# Reading a nanobody interface on a GNAT acetyltransferase

The starting design is a 117-residue nanobody (VHH) that sits against a GNAT family acetyltransferase from Cyanophyceae, with all three CDRs in contact.

Target: MQVTLASLEDLDEVSRLFDQYRVFYNQSSDLDAATKFLQERFQNQDSTVLIARDCDRVVGFTQLYPSFSSVSMKRVWILNDLFVDALYRKQGIAKLLMNAAEQSDLF

Starting design: QVQLVESGGGLVQSGDSLRLSCTASGRSSDFYSMGWYRQAPGKRRELVADIYIDDYANYADSVKGRFTISRDNTKDTVYLQMNSLKPEDTAVYYCNARTPNGRENYWGKGTQVTVSS

Folding the sequences together gives this model.
Amino acid sequence: MQVTLASLEDLDEVSRLFDQYRVFYNQSSDLDAATKFLQERFQNQDSTVLIARDCDRVVGFTQLYPSFSSVSMKRVWILNDLFVDALYRKQGIAKLLMNAAEQSDLF
Amino acid sequence: QVQLVESGGGLVQSGDSLRLSCTASGRSSDFYSMGWYRQAPGKRRELVADIYIDDYANYADSVKGRFTISRDNTKDTVYLQMNSLKPEDTAVYYCNARTPNGRENYWGKGTQVTVSS
């Protein structure tokens, strides 16, 4: 199981999980809107997405948004979204994604 | 502002069970992990167990098979079921929660667990 930085090549797989994430939080499924939203994030470089893979399958993601800490007077990245494919729960994937995000130079 | 409130500690005999609970109050948050740490007199605070948003649970080796961590589906409460308690489990038990926004750690005030022989 490997965590990597997502790119536009990962858009379709991340969009599938992002749509499921939104449904989990009581939104209607809209894969086209999910894909368009994430495509804009990748193209505008205004988020960072880390993905977990089991072999060639994307099984989890986390999305970080840029922000600032006024107290530290520094750029920070906010872990805003984290979701694990329902079939891959209880395997430590959320821990893996959080650890990768925390140890990234992005923090 | 998030506050963590522990309950369930107390004085028990060796071999007994206790169940700790910890409820987050204040603003609702998506905690990506919640867990329990403990500190005995003269020792460093150590992880006992934590549970992640995907329901993955970790345990310290010293408590595996005896303790079980779980989380309420409504989401701001974590439980620690402590079975077959030993005198070496005597400590103050602290609830911990980690949030997505800013890598913040929140800590409860702690609840005392004392296990007599």

Numbering runs sequentially along each chain, with no antibody scheme. In the binder's CDR2, Tyr52, Asp54, Asp55 and Tyr56 gather around the target's Arg89–Gly92 loop and the helix that follows. CDR1's Tyr32 rests on target Leu79, Leu82 and Met98, and CDR3's Arg98 forms a salt bridge with target Glu102.

All structures and binding outcomes here are predictions, with no experimental measurement behind them. Each variant makes one swap in the binder and is compared with the running best, initially the starting design.

## 1. p.Tyr56Trp

Q: CDR2's Tyr56 lies against target Lys90, Gln91 and Gly92. True or false: p.Tyr56Trp would cost the binder some predicted binding.

A: True, predicted binding drops. The variant has no reliable pose, but the larger ring may fit this loop poorly.

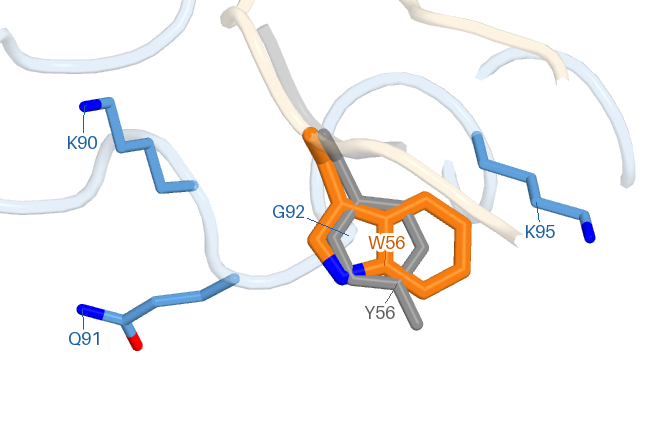
Binder swap p.Tyr56Trp, with the old side chain gray, the new one orange, and target Lys90, Gln91, Gly92 and Lys95 blue. Dashes in these pictures mark polar contacts in a single prediction; the description keeps to bonds found in a majority of the models.

## 2. p.Asn101Thr

Q: CDR3's Asn101 grazes target Ile78 and Leu79. Is the nanobody predicted to bind better with p.Asn101Thr?

A: No, about the same, so Asn101 stays. Threonine skims the same strand residues, suggesting that neither side chain contributes much.

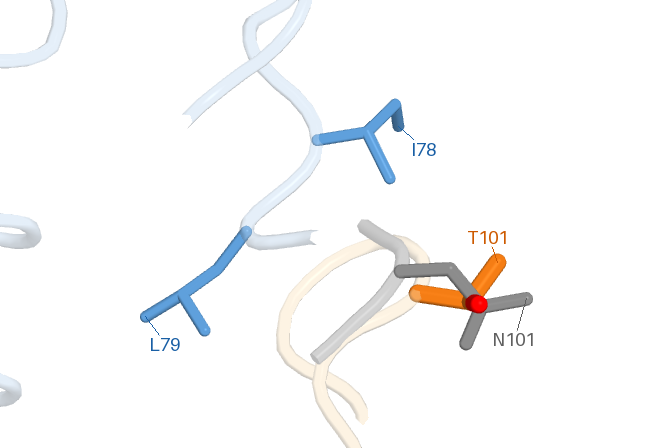
Binder swap p.Asn101Thr beside target Ile78 and Leu79.

## 3. p.Ile53Thr

Q: CDR2's Ile53 lightly contacts target Tyr25, Leu82 and Ala94. Does p.Ile53Thr impair modelled binding?

A: Yes, modelled binding is impaired. The pose becomes uncertain, though a smaller, polar side chain plausibly suits these largely nonpolar neighbours less well.

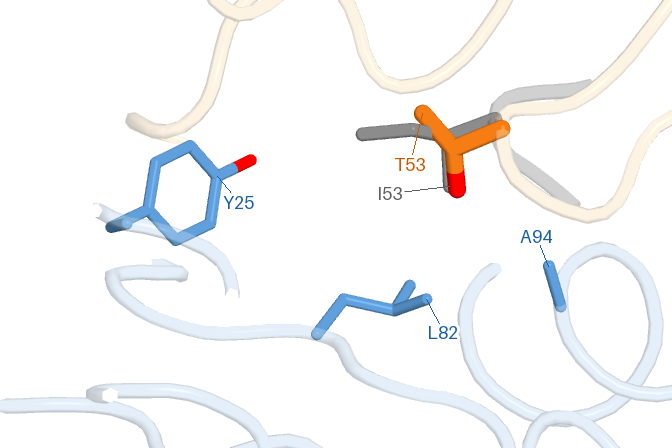
Binder swap p.Ile53Thr with target Tyr25, Leu82 and Ala94.

## 4. p.Asp54Thr

Q: CDR2's Asp54 nestles against target Val84, Arg89 and Ala94. It hydrogen-bonds to the target backbone at Ile93 and Ala94, and its own backbone bonds to that of Lys90. Gain, loss or no change from p.Asp54Thr?

A: A predicted loss, with no dependable pose. The first turn of a helix exposes backbone NH groups that welcome a carboxylate, and neutral threonine probably cannot serve them as well.

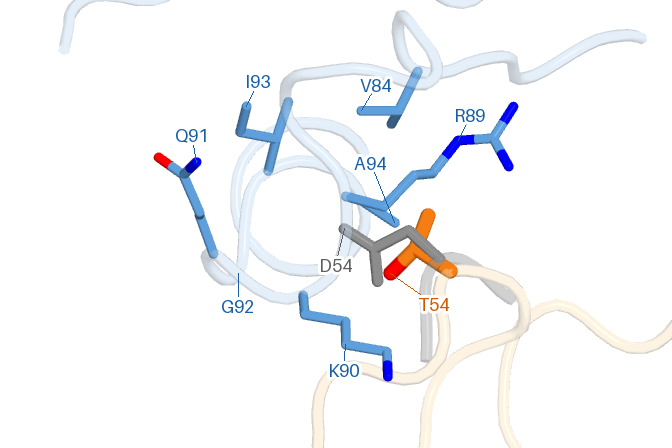
Binder swap p.Asp54Thr, laid onto the earlier pose, with target Val84 and Arg89 through Ala94.

## 5. p.Tyr56Thr

Q: Binder Tyr56 covers the target loop from Lys90 to Gly92. Is p.Tyr56Thr an upgrade over the running best?

A: No, it is a predicted downgrade. The binder cannot be placed reliably, and short, branched threonine likely covers too little of the loop.

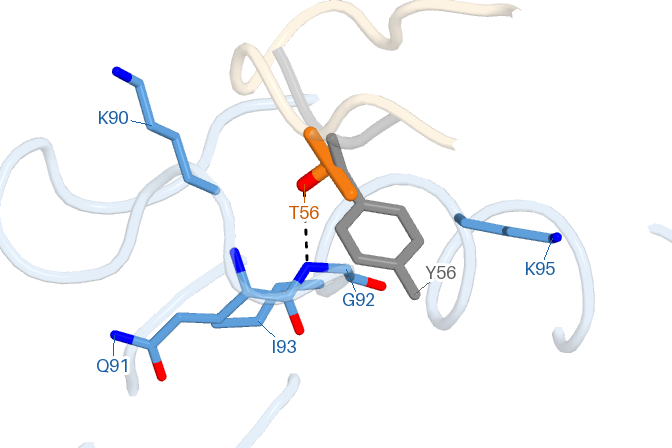
Binder swap p.Tyr56Thr with target Lys90 through Ile93 and Lys95.

## 6. p.Tyr56Asn

Q: Binder Tyr56 offers target Lys90, Gln91 and Gly92 both a ring and a polar tip. After p.Tyr56Asn, how well is the nanobody expected to bind?

A: Probably less well than before. No clear pose emerges, but the result suggests that a polar group alone cannot replace the ring.

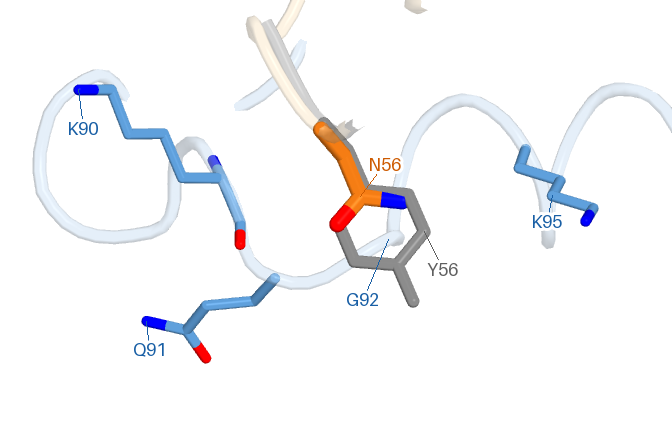
Binder swap p.Tyr56Asn near target Lys90, Gln91, Gly92 and Lys95.

## 7. p.Asn58Asp

Q: CDR2's Asn58 only brushes Lys95 on the target helix. True or false: p.Asn58Asp would cost some predicted binding.

A: False; predicted binding improves, and the swap is carried forward. Asp58 forms a salt bridge with target Lys95, adding charge with little change in shape. That apparently outweighs a lost hydrogen bond from binder Tyr32 to the backbone of target Asn80.

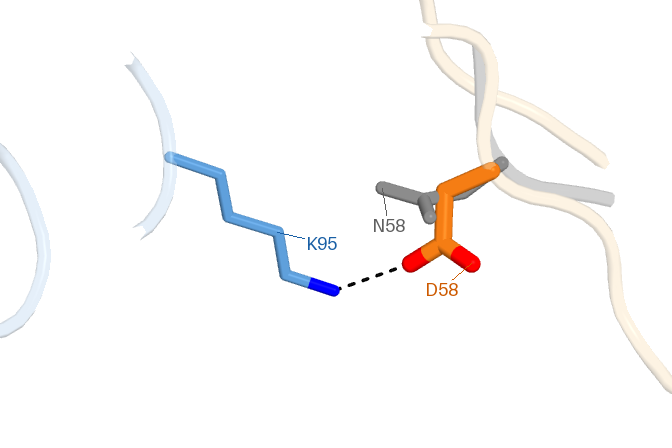
Binder swap p.Asn58Asp beside target Lys95.

## 8. p.Tyr56Ile

Q: Binder Tyr56 still leans on target Lys90, Gln91 and Gly92. Is the nanobody predicted to bind better with p.Tyr56Ile?

A: No, far worse, and without a trustworthy pose. Hydrophobicity alone seems insufficient: a flat ring can lie along a loop's backbone in a way that branched isoleucine probably cannot.

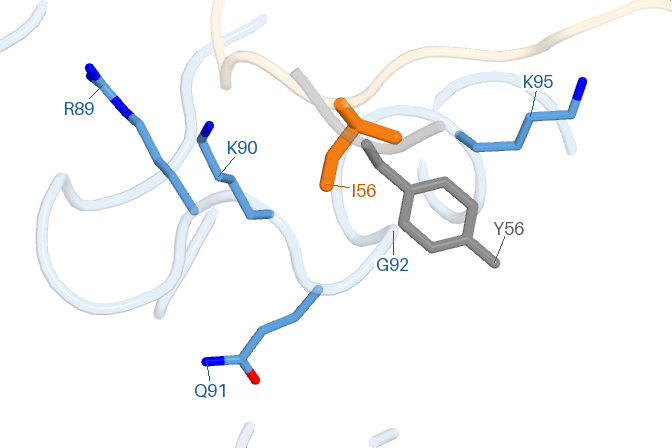
Binder swap p.Tyr56Ile with target Arg89 through Gly92 and Lys95.

## 9. p.Asp55Gly

Q: CDR2's Asp55 rests against target Lys90. Does p.Asp55Gly impair computed binding?

A: Yes, it does. Glycine hardly reaches that lysine. The swap removes both contact surface and a negative charge beside a positive residue, and either could matter.

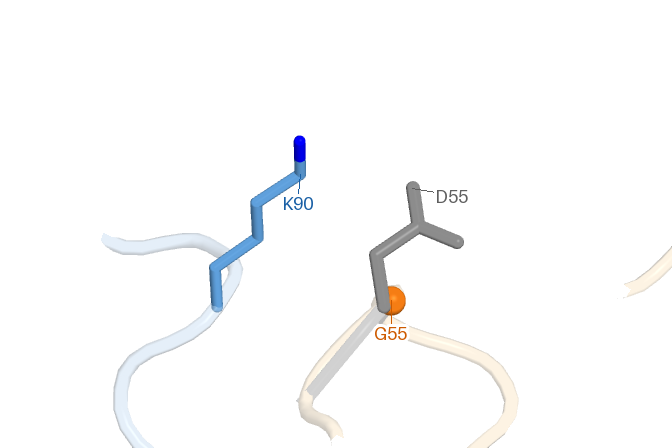
Binder swap p.Asp55Gly beside target Lys90.

## 10. p.Pro100Leu

Q: CDR3's Pro100 makes only glancing contact with target Leu79. Gain, loss or no change from p.Pro100Leu?

A: A predicted gain, and Leu100 joins the running best. It contacts target Leu79, Asp81, Leu82 and Met98, probably covering this mostly hydrophobic patch better than proline can. Elsewhere, binder Ile53 settles against target Leu82, while binder Tyr32 and Tyr52 lose their packing with target Leu79 and Met98, respectively.

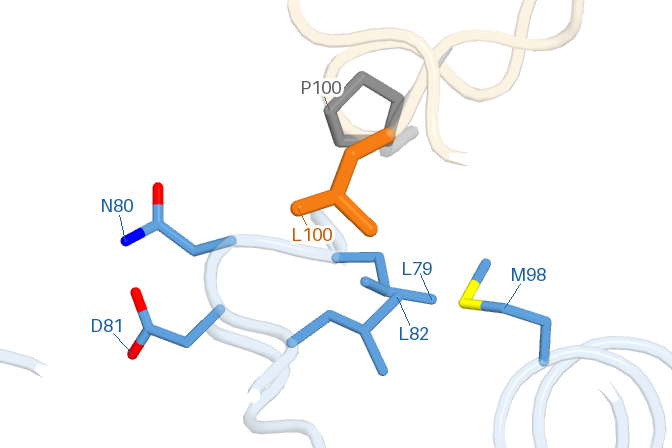
Binder swap p.Pro100Leu with target Leu79 through Leu82 and Met98.

## 11. p.Asp54Glu

Q: Binder Asp54 sits among target Val84, Arg89 and Ala94, hydrogen-bonded to the backbone of Lys90, Ile93 and Ala94. Is p.Asp54Glu an upgrade over the running best?

A: No, it is predicted to be a sideways move, and Asp54 stays. The pose changes, with Glu54 touching target Tyr25 and Leu82 and hydrogen-bonding to Tyr25. The longer acid seems to find an alternative arrangement, so the tie does not show that it fits aspartate's site.

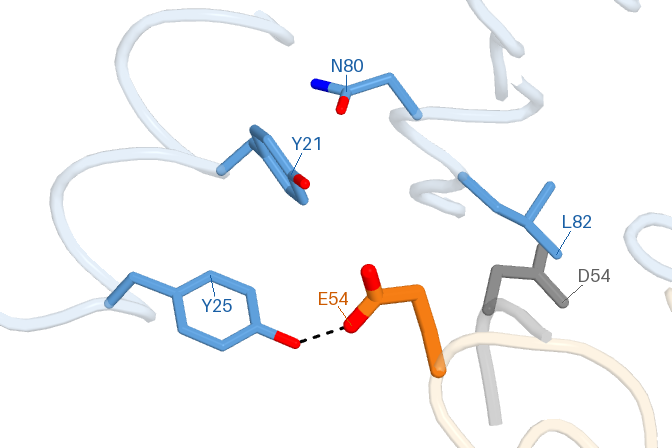
Binder swap p.Asp54Glu, with the old binder laid onto the new pose, near target Tyr21, Tyr25, Asn80 and Leu82.

## 12. p.Asp55Asn

Q: Binder Asp55 lies alongside target Lys90. After p.Asp55Asn, how well is the nanobody expected to bind?

A: Probably less well than before. Asn55 keeps the lysine contact with a similar shape, which points to the missing charge. Binder Ile53 also loses its packing with target Leu82, while binder Tyr32 picks up target Ala94.

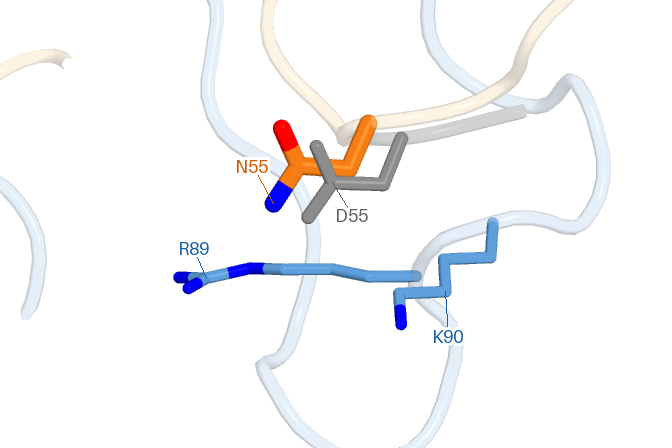
Binder swap p.Asp55Asn with target Arg89 and Lys90.

## 13. p.Asp55Ser

Q: Binder Asp55 meets the target loop at Lys90. True or false: p.Asp55Ser would cost some predicted binding.

A: True, predicted binding falls. Serine still touches the lysine, but a hydroxyl appears to be a poor substitute for a carboxylate. Binder Arg103 also loses contact with target Phe107.

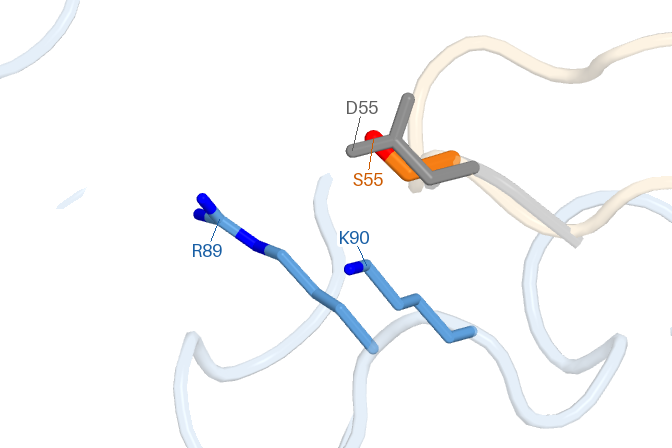
Binder swap p.Asp55Ser near target Arg89 and Lys90.

## 14. p.Asn101Gly

Q: Binder Asn101 now skims target Leu79 and Asn80. Is the nanobody predicted to bind better with p.Asn101Gly?

A: Yes, better, and the swap is kept. Gly101 makes a backbone-to-backbone hydrogen bond with target Leu79, although binder Leu100 lets go of target Asp81. Glycine's flexibility may allow an approach to the strand that neither asparagine nor threonine achieves.

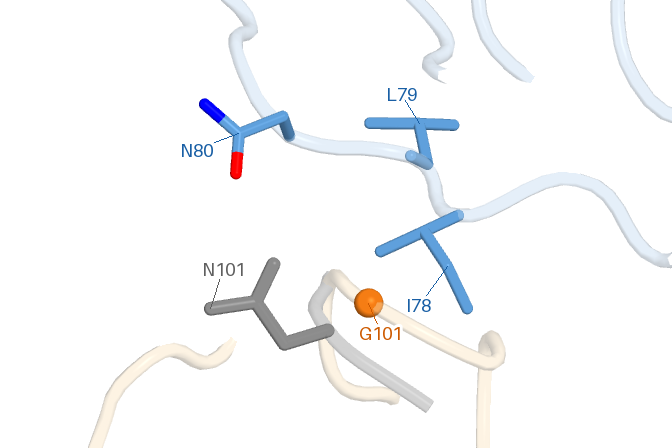
Binder swap p.Asn101Gly with target Ile78, Leu79 and Asn80.

## 15. p.Tyr52Trp

Q: CDR2's Tyr52 presses against target Ala94 and Lys95. Does p.Tyr52Trp impair modelled binding?

A: No, it improves modelled binding and enters the running best. Trp52 keeps both contacts and reaches target Met98, so its broader ring likely covers the helix more fully. Binder Tyr32 regains target Leu79, while binder Ile53 loses a backbone hydrogen bond to target Arg89.

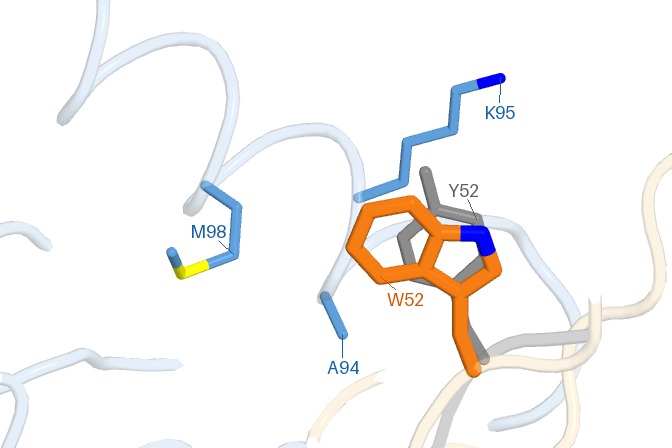
Binder swap p.Tyr52Trp with target Ala94, Lys95 and Met98.

## 16. p.Asp54Arg

Q: Binder Asp54 remains tucked against target Val84, Arg89 and Ala94, bonded to the backbone where loop meets helix. Gain, loss or no change from p.Asp54Arg?

A: A large predicted loss, with no credible pose. Long, positive arginine is probably mismatched to a compact site bordered by backbone NH groups and the target's Arg89 and Lys90.

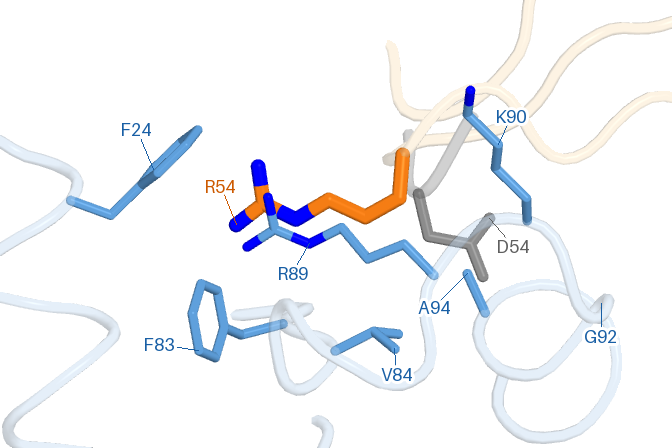
Binder swap p.Asp54Arg, laid onto the earlier pose, with target residues including Val84, Arg89, Lys90 and Ala94.

## 17. p.Arg103Lys

Q: CDR3's Arg103 hydrogen-bonds to the backbone of target Trp77 and lies against target Leu79 and Phe107. Is p.Arg103Lys an upgrade over the running best?

A: No, it is a predicted downgrade. Lysine keeps only the Phe107 contact, and binder Tyr32 also loses target Leu79. Since the charge is unchanged, arginine's reach and flat, hydrogen-bonding guanidinium group probably matter.

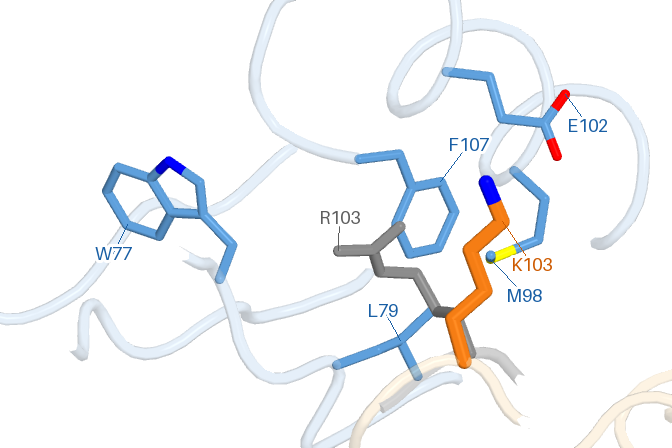
Binder swap p.Arg103Lys with target Trp77, Leu79, Met98, Glu102 and Phe107.

## 18. p.Asp55Trp

Q: Binder Asp55 still adjoins target Lys90. After p.Asp55Trp, how well is the nanobody expected to bind?

A: Probably less well than before. Trp55 contacts the lysine, yet bulk apparently cannot make up for charge. Binder Arg103 gains contact with target Met98, while binder Tyr32 loses target Leu79.

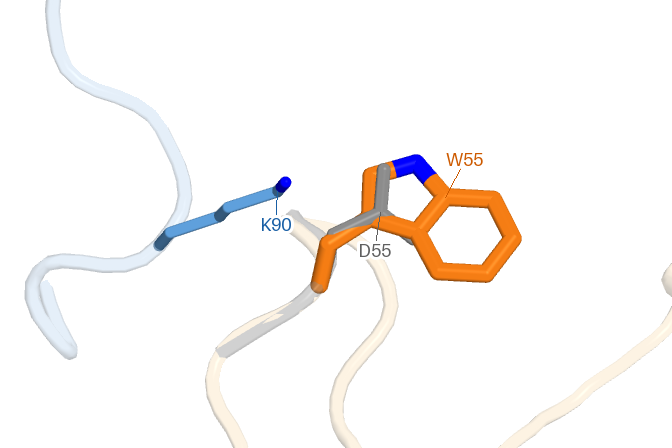
Binder swap p.Asp55Trp beside target Lys90.

## 19. p.Tyr56Ser

Q: Binder Tyr56 spans target Lys90, Gln91 and Gly92. True or false: p.Tyr56Ser would cost some predicted binding.

A: True, predicted binding weakens. Serine retains only the Lys90 contact, supporting the idea that tyrosine's value lies in covering the loop.

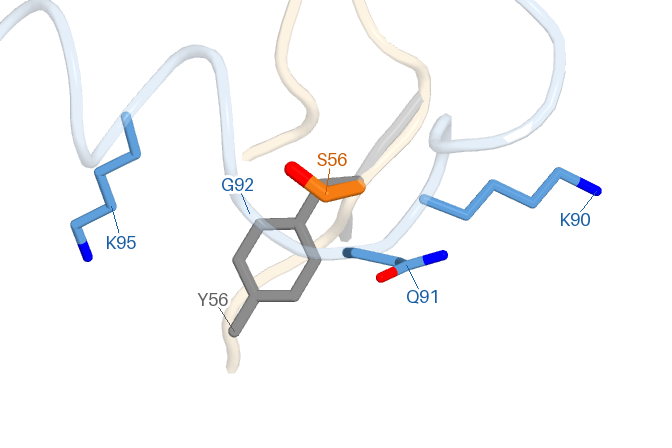
Binder swap p.Tyr56Ser with target Lys90, Gln91, Gly92 and Lys95.

## The final design

The overall best is p.Tyr52Trp + p.Asn58Asp + p.Pro100Leu + p.Asn101Gly. It is predicted to bind far better than the starting design, and its interface is modelled with confidence.

Final sequence: QVQLVESGGGLVQSGDSLRLSCTASGRSSDFYSMGWYRQAPGKRRELVADIWIDDYADYADSVKGRFTISRDNTKDTVYLQMNSLKPEDTAVYYCNARTLGGRENYWGKGTQVTVSS

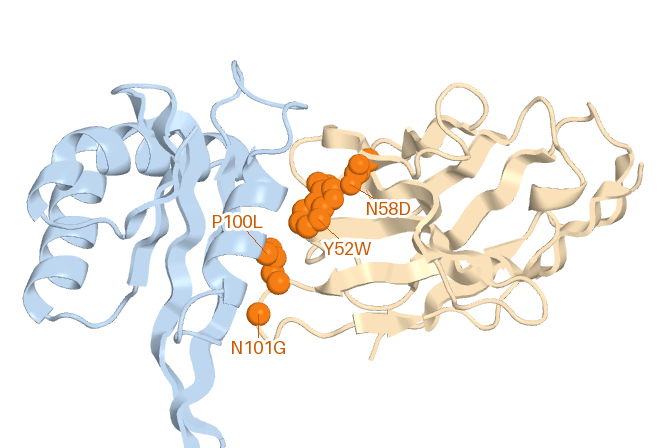
The final complex, with the target pale blue, the binder pale orange and the side chains that differ from the start as orange spheres.

## What this target wants

Around the target's Arg89–Gly92 loop and the start of the following helix, the predictions favor binder Asp54 for backbone hydrogen bonds, a negative Asp55 beside target Lys90, and Tyr56 along the loop. Further along that helix, they favor a broad aromatic at binder position 52 and an acid at 58 to pair with target Lys95.

Near the target's strand residues Leu79 and Leu82, they favor nonpolar contact from binder Tyr32, Ile53 and Leu100, although Tyr32 is never varied and Leu100 ends up in close contact with Leu79 alone. Binder Gly101 and Arg103 add hydrogen bonds to the target backbone.

On the binder, the predictions argue against threonine and especially arginine at 54, neutral residues at 55, threonine at 53 and lysine at 103. They also disfavor every replacement tried for Tyr56, whether larger, smaller or aliphatic.